# Nanobody design against a DUF167 domain-containing protein

Target, a DUF167 domain-containing protein from Ferrimicrobium sp.: MSEIDASLATMEDRTEEMVDLHVVVRPGRRIERLSRLSDGSLGVEVRARPIEGKANEATTALIAHVGGVPKSSVVLVAGPSARHKVVRVPKRCADRIHEVLPVVDIR

Starting nanobody, numbered sequentially along the chain: QVQLQESGGGLVQAGGSLRLSCAASGRTSGLLLQGWFRQAPGTEREFVAAIDWLSGSTYYADSVKGRFTISIDKAKNTVYLQMNSLKPEDTAVYYCAANYTGIIDGGYQYWGQGTQVTVSS

Co-folded model of the target and the binder:
């Protein structure tokens, strides 16, 4: 709590830690979409092409939009050229995403 | 947690125009799509139009393309449907809807109460 508090000092009156989201990204799609997958990861579809960080930028922007946080608070921490990535977000962003999105069963 | 309120329905002659409004309130941040469905008696609810909150992209059912225009005023959290060249076939209850899923013609999580549009011949 205390270490995360310092990194999140500009957030609302309440102190929140950062959490890591495991995401599966599909670039080059016709529409942009988020979905919660049954294995606990976040499915991300973006229009951006899978070149030179464009898909990464679109992914963080979409997560920030739905999660209700500034884009700058959403950080790609692993997998910049991989389909499976780790994105670090304020806990309130993750909580919002889980609140508003249904789980998609991919069995 | 999101409330949607339609207005602007009514009775109009064929060939006429109406403008529907849908005001969103509550915790609306992060919505991806807001749009319109319609349902005539004895039929299933059908997709009419949607607009993407993030990109501004618009989507239309084939039956309304060229006649209906969807737009958004983000400052007012309000989506509009301008309906021109109305036909008796457009008679229905029109429902505003919104989702966080980004699915254009499904997956809508929030719905208004509906507003009646009646087009007389």

All structures and binding outcomes here were computed, and none was measured.

## CDR3 and CDR1 along the target's strand and helices

Round 1 tried T101N in CDR3. Once it was in the sequence, predicted affinity was about the same as for the template, meaning the best design so far, here the starting nanobody. Binder T101 had rested against target P102. The asparagine gave up that contact, and its main chain formed a hydrogen bond with the main chain of L34, in a target strand. Binder I103 also stopped leaning on target R33. The gain and the losses may have cancelled, and the edit was not kept.

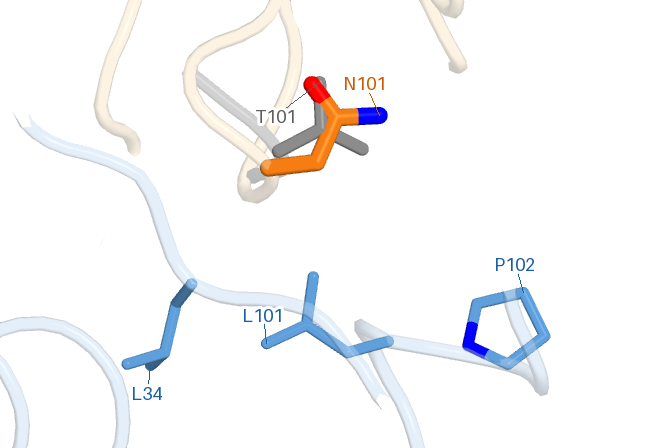
T101N beside target L34, L101 and P102, with the old side chain in gray, the new one in orange and target residues in blue. Here and below, any dashes link polar atoms that lie close in one sampled model; the text follows the consensus of the predictions, so the two can differ.

In round 2, the call for Q109M in CDR3 was that predicted binding was sharply down. Binder Q109 had made a hydrogen bond to the backbone of V100, in a target helix. With methionine there, the complex could not be modelled reliably. Methionine is similar in length but lacks the amide that donates such a bond, which suggested that this position needed a polar tip. The template kept Q109.

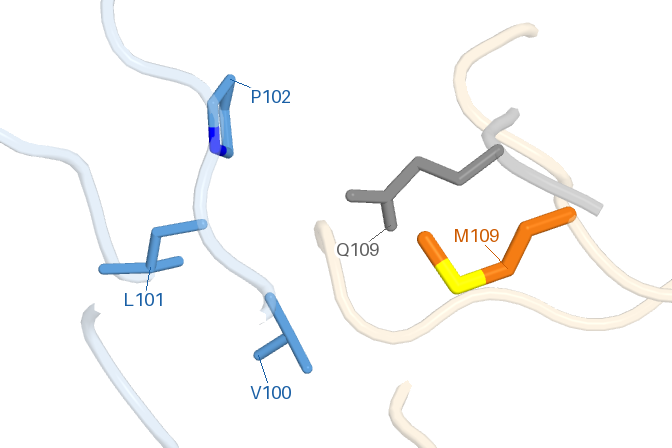
Q109M with target V100, L101 and P102.

In round 3, the R27W variant's predicted engagement with the target faded. Binder R27, in CDR1, had formed a salt bridge with target E99 and a backbone hydrogen bond with target R96, and it lay against R96 despite their shared positive charge. The tryptophan variant had no dependable docked structure. A bulky, rigid ring may have fitted poorly on this charged helix surface, and the edit was dropped.

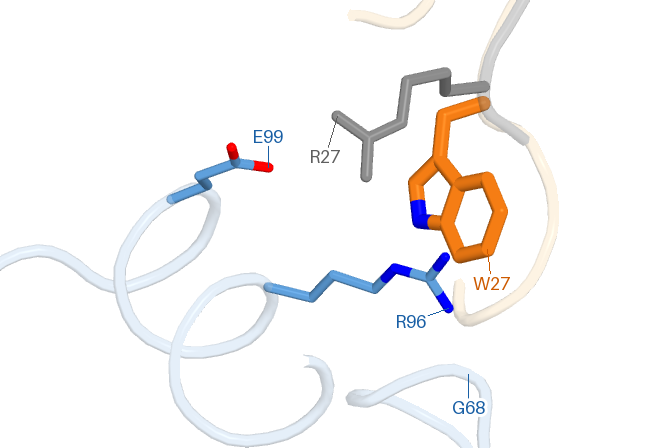
R27W with target G68, R96 and E99.

Round 4 evaluated I103Q in CDR3. This binder was predicted to bind more strongly than the template. The isoleucine had sat against target R33, whereas the glutamine only brushed target I31 and R33. Meanwhile, binder T101 gained a main-chain hydrogen bond with target L34. A polar side chain may have suited the surroundings of the arginine and let CDR3 settle against the strand. The same bond had appeared in round 1 without a benefit, however, so it was unlikely to be the whole explanation. I103Q was carried forward.

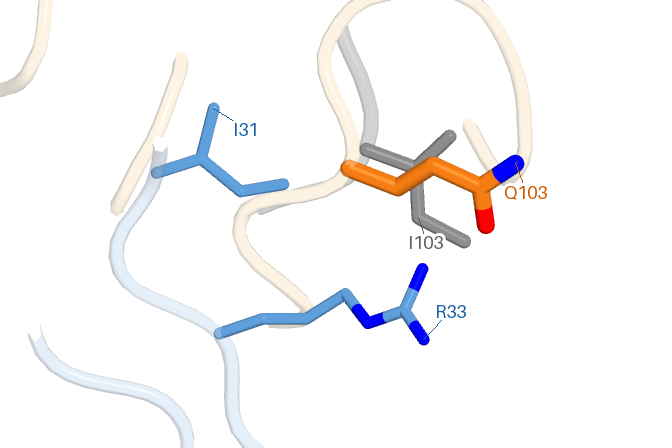
I103Q with target I31 and R33.

With Q103S in place for round 5, the binder was predicted to underperform the new template by a wide margin. Binder Q103 had made only glancing contact with target I31 and R33, yet the serine variant could not be placed on the target with confidence. Both isoleucine and glutamine had served better, so size may have mattered here, with polarity alone not being enough. Q103 stayed.

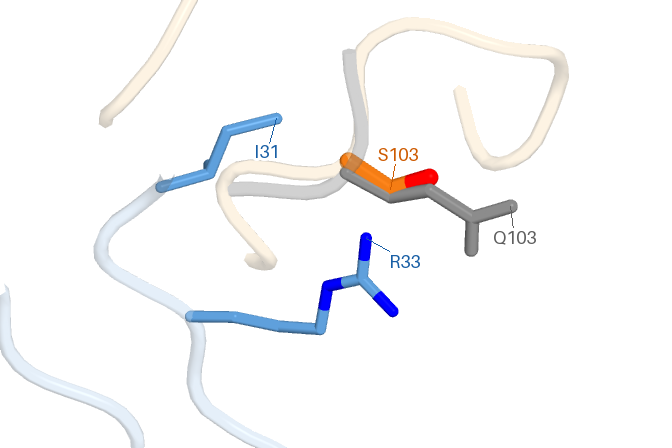
Q103S with target I31 and R33.

Following G102K in round 6, the target was expected to be bound far worse than by the template. Binder G102, in CDR3, had skimmed target I31, E32 and R33, and the lysine variant gave no trustworthy binding arrangement. Glycine lets a loop pass close to a surface and adopt bends that other residues resist. Lysine may have taken away that room or freedom, while bringing a positive charge near target R33. The glycine was retained.

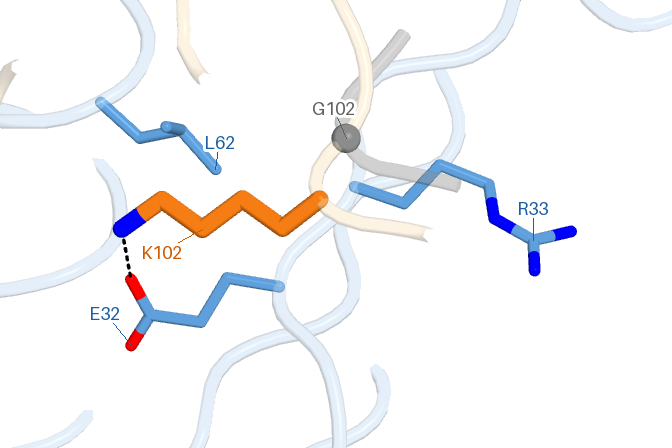
G102K with target E32, R33 and L62.

## CDR2 and CDR3 around target E32, R33 and R47

Once G56D was in the sequence in round 7, predicted affinity was higher. Neither the glycine nor the aspartate at this CDR2 position made a lasting contact with the target, so the contacts did not explain the gain. An effect on the loop's shape was possible, as was a distant attraction to the target's arginines, but neither was demonstrated. The template now carried I103Q and G56D.

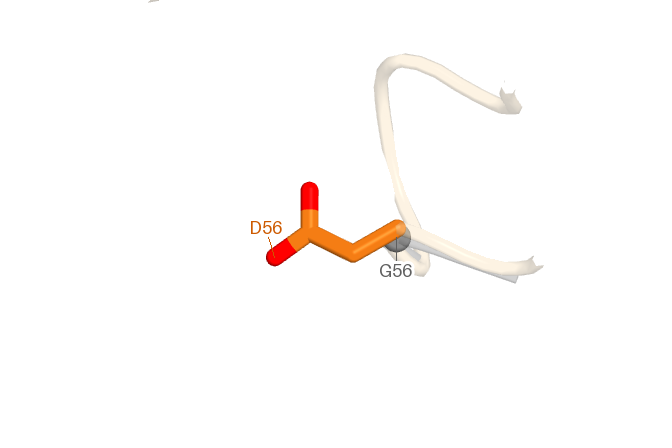
G56D, with no target residue near enough to be drawn.

Round 8 returned to Q103S, this time alongside binder D56, and the call was that predicted binding was far down. Glutamine and serine each just grazed target R33. The visible difference lay in CDR1, where binder R27 no longer rested against target R96. This hinted at a shift across the interface, though the local contacts did not account for so large a drop. Serine had now been disfavored in both backgrounds, and Q103 remained.

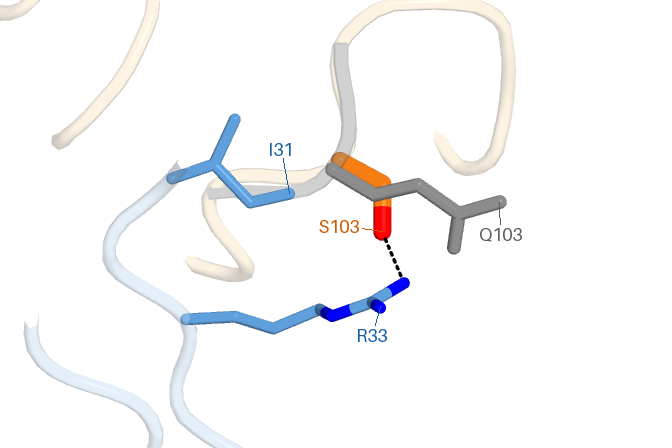
Q103S in the D56 background, with target I31 and R33.

In round 9, the T101W variant's predicted engagement with the target fell steeply. Binder T101 had paired its main chain with target L34 and lain against target P102. No credible complex emerged with tryptophan. Since asparagine had been tolerated here, the likeliest problem was bulk: main-chain pairing requires a close approach, which a large ring could obstruct. The edit was discarded.

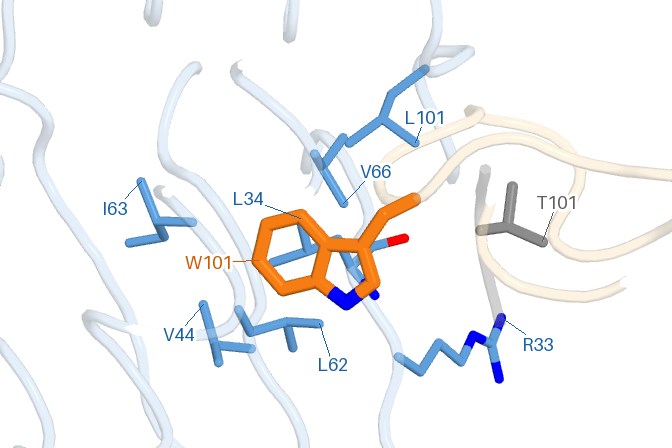
T101W laid onto the earlier design's pose, with target R33, L34, V44, L62, I63, V66 and L101.

Round 10 evaluated S55E in CDR2. This binder was predicted to bind much more weakly than the template. Binder S55 had only lightly touched target R47. The glutamate formed a salt bridge with that arginine, but also placed its negative charge near target E32. Repulsion from E32 probably outweighed the attraction, a reminder that a new salt bridge has to be judged together with the other charges around it. The template kept S55.

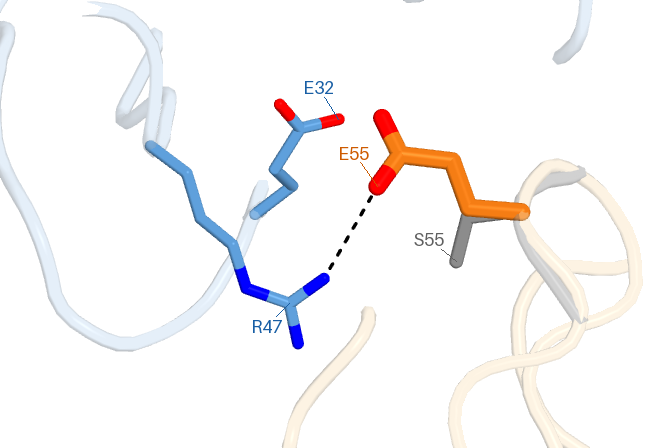
S55E with target E32 and R47.

With D52S in place for round 11, the binder was predicted to outperform the template by a large margin. Binder D52, in CDR2, had made no consistent contact with the target, whereas the serine formed a hydrogen bond with E32, in a target loop. Binder S55 began bonding to E32 as well, and binder Y59 traded its hydrogen bond to target R47 for one to the backbone of target R30.

Replacing an acid with a small hydroxyl group plausibly removed a repulsion and let CDR2 close around the glutamate. That reading agreed with round 10, where adding an acid near target E32 had been costly. D52S joined I103Q and G56D in the template.

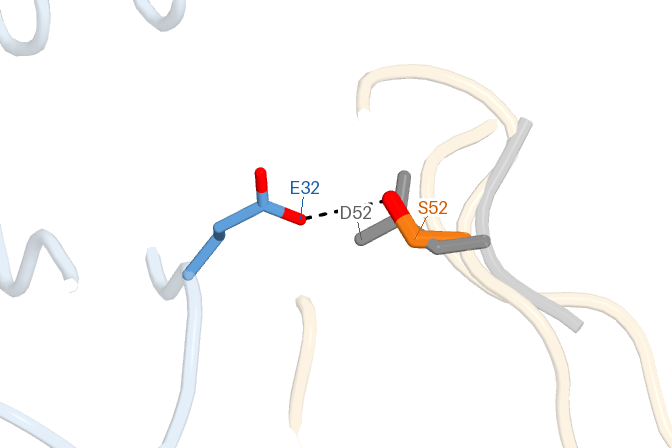
D52S with target E32.

## Contacts with the target's helices

Following Y100F in round 12, the target was expected to be bound about as well as by the template. Binder Y100, in CDR3, had made a hydrogen bond with target R96 and nestled against target V100. Phenylalanine lost the bond but laid its ring against both residues, and binder T101 picked up a contact with target L101. The hydroxyl therefore seemed dispensable as long as the ring remained. With no clear gain, the template kept Y100.

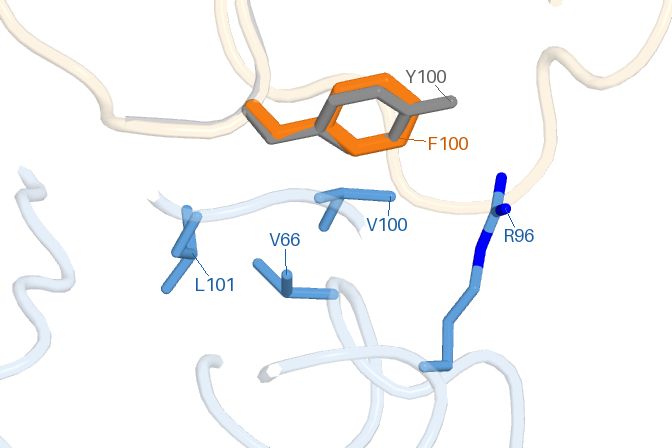
Y100F with target V66, R96, V100 and L101.

Once L32Q was in the sequence in round 13, predicted affinity was lower. Binder L32, in CDR1, had made a nonpolar contact with L62 on a target helix. The glutamine lay against target V66 instead, and binder Y59 lost its hydrogen bond to the backbone of target R30. A polar amide was probably a poor match for this hydrophobic patch, and the change at Y59 suggested that the disturbance reached CDR2. L32 stayed.

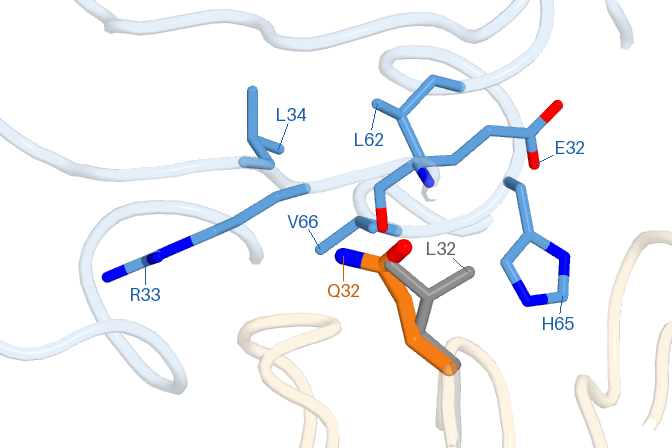
L32Q with target E32, R33, L34, L62, H65 and V66.

In round 14, the call for L31V in CDR1 was that predicted binding was essentially flat. Binder L31 had used its backbone to form a hydrogen bond with target H65, and valine did the same. Binder T101 also came into contact with target L101. Because position 31 engaged the target through its main chain, a modestly smaller side chain apparently mattered little. The edit was not adopted.

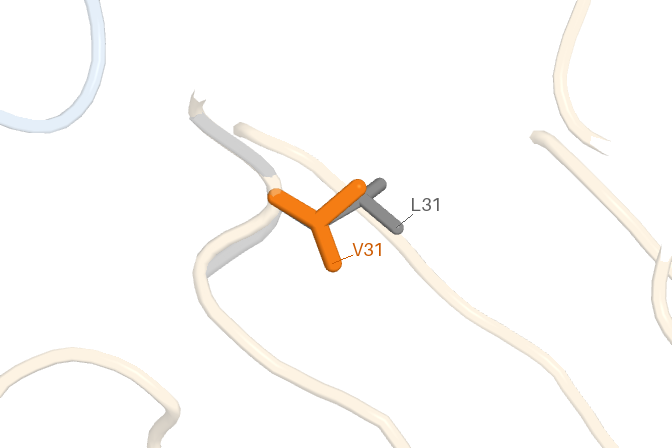
L31V, with no target residue close enough to appear.

In round 15, the Y100V variant's predicted engagement with the target faded sharply. The binder's new valine still touched target V100, but it had no contact with target R96, to which the tyrosine had bonded. Phenylalanine had also lacked that bond and had been tolerated, so the loss of the ring was the more likely cause. An aromatic side chain could span target R96 and V100, while valine seemed too short. Y100 was retained.

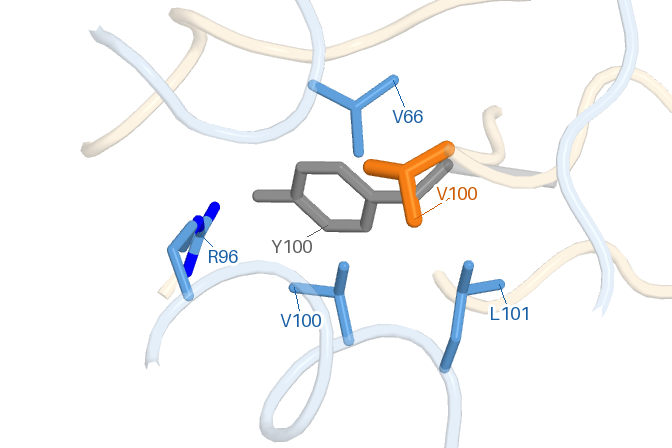
Y100V with target V66, R96, V100 and L101.

Round 16 evaluated R27N in CDR1. This binder was predicted to bind about as strongly as the template. The asparagine preserved the backbone hydrogen bond to target R96 and bonded to it through its side chain too. The arginine's salt bridge with target E99 was gone, along with its close contact and like-charge proximity to R96. Elsewhere, binder S57 lost a hydrogen bond to target R47.

These changes may have roughly balanced. Taken with round 3, the result suggested that position 27 accepted polar side chains more readily than a large aromatic one, and that the salt bridge was not essential. The template kept R27.

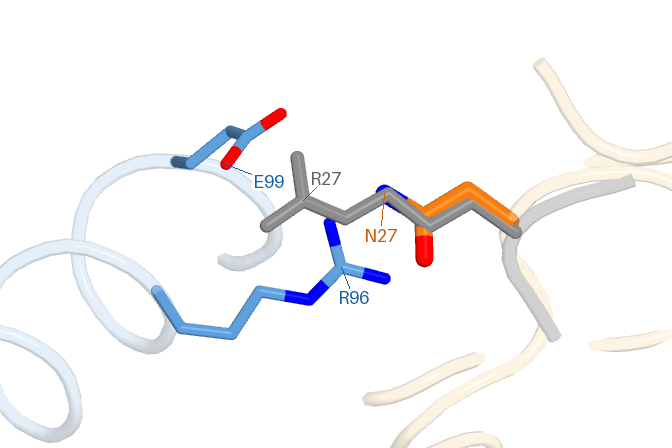
R27N with target R96 and E99.

With L54A in place for round 17, the binder was predicted to underperform the template. Binder L54, in CDR2, had covered both L62 and H65 on the target helix, whereas alanine reached only H65. Binder T101 gained a contact with target L101, but this did not make up the difference. As with L32Q, giving up a leucine's contact with target L62 probably weakened the hydrophobic part of the interface. The edit was rejected.

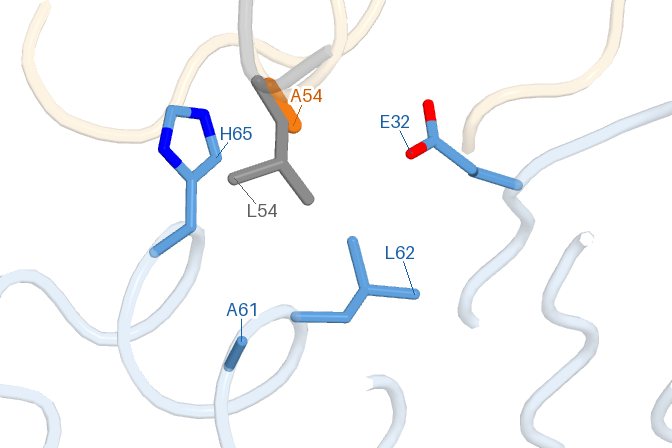
L54A with target E32, A61, L62 and H65.

## The resulting interface

The best design overall carried D52S, G56D and I103Q. It was predicted to bind far better than the starting nanobody, and its interface was modelled with confidence.

Final sequence: QVQLQESGGGLVQAGGSLRLSCAASGRTSGLLLQGWFRQAPGTEREFVAAISWLSDSTYYADSVKGRFTISIDKAKNTVYLQMNSLKPEDTAVYYCAANYTGQIDGGYQYWGQGTQVTVSS

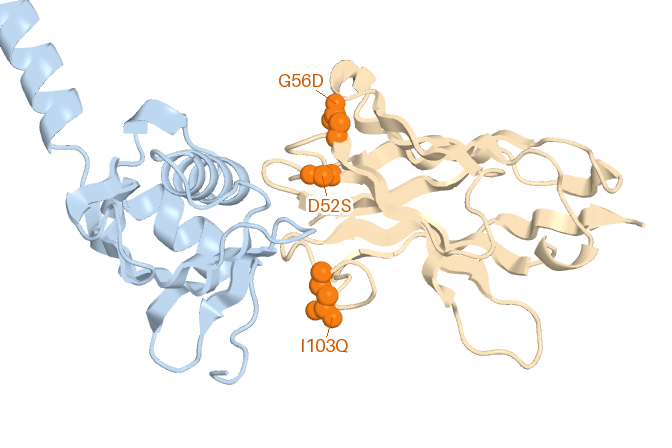
The whole final complex, with the target in pale blue, the binder in pale orange and the side chains that differ from the start as orange spheres.

Around target E32, the predictions favored small, neutral hydrogen-bond donors at binder positions 52 and 55, with binder S57 bonding to target R47 and Y59 to the backbone of target R30. They disfavored acids at 52 and 55, even where one could pair with R47. Aspartate at 56, which made no steady contact, was favored for reasons that remained unclear.

On the target's helices, the predictions favored leucines at binder 32 and 54 to cover L62, an aromatic ring at binder 100 to span R96 and V100, and glutamine at binder 109 to bond with the backbone of V100. Binder 27, facing target R96 and E99, accepted arginine or asparagine but not tryptophan. Binder 31 worked through its backbone and accepted leucine or valine.

Along the target strand at R33 and L34, they favored a compact threonine or asparagine at binder 101, glycine at 102, and glutamine at 103 over isoleucine or serine. The changes to avoid were added bulk at 101 or 102, shortened side chains at 54, 100 or 103, a polar replacement at 32, and negative charge next to target E32.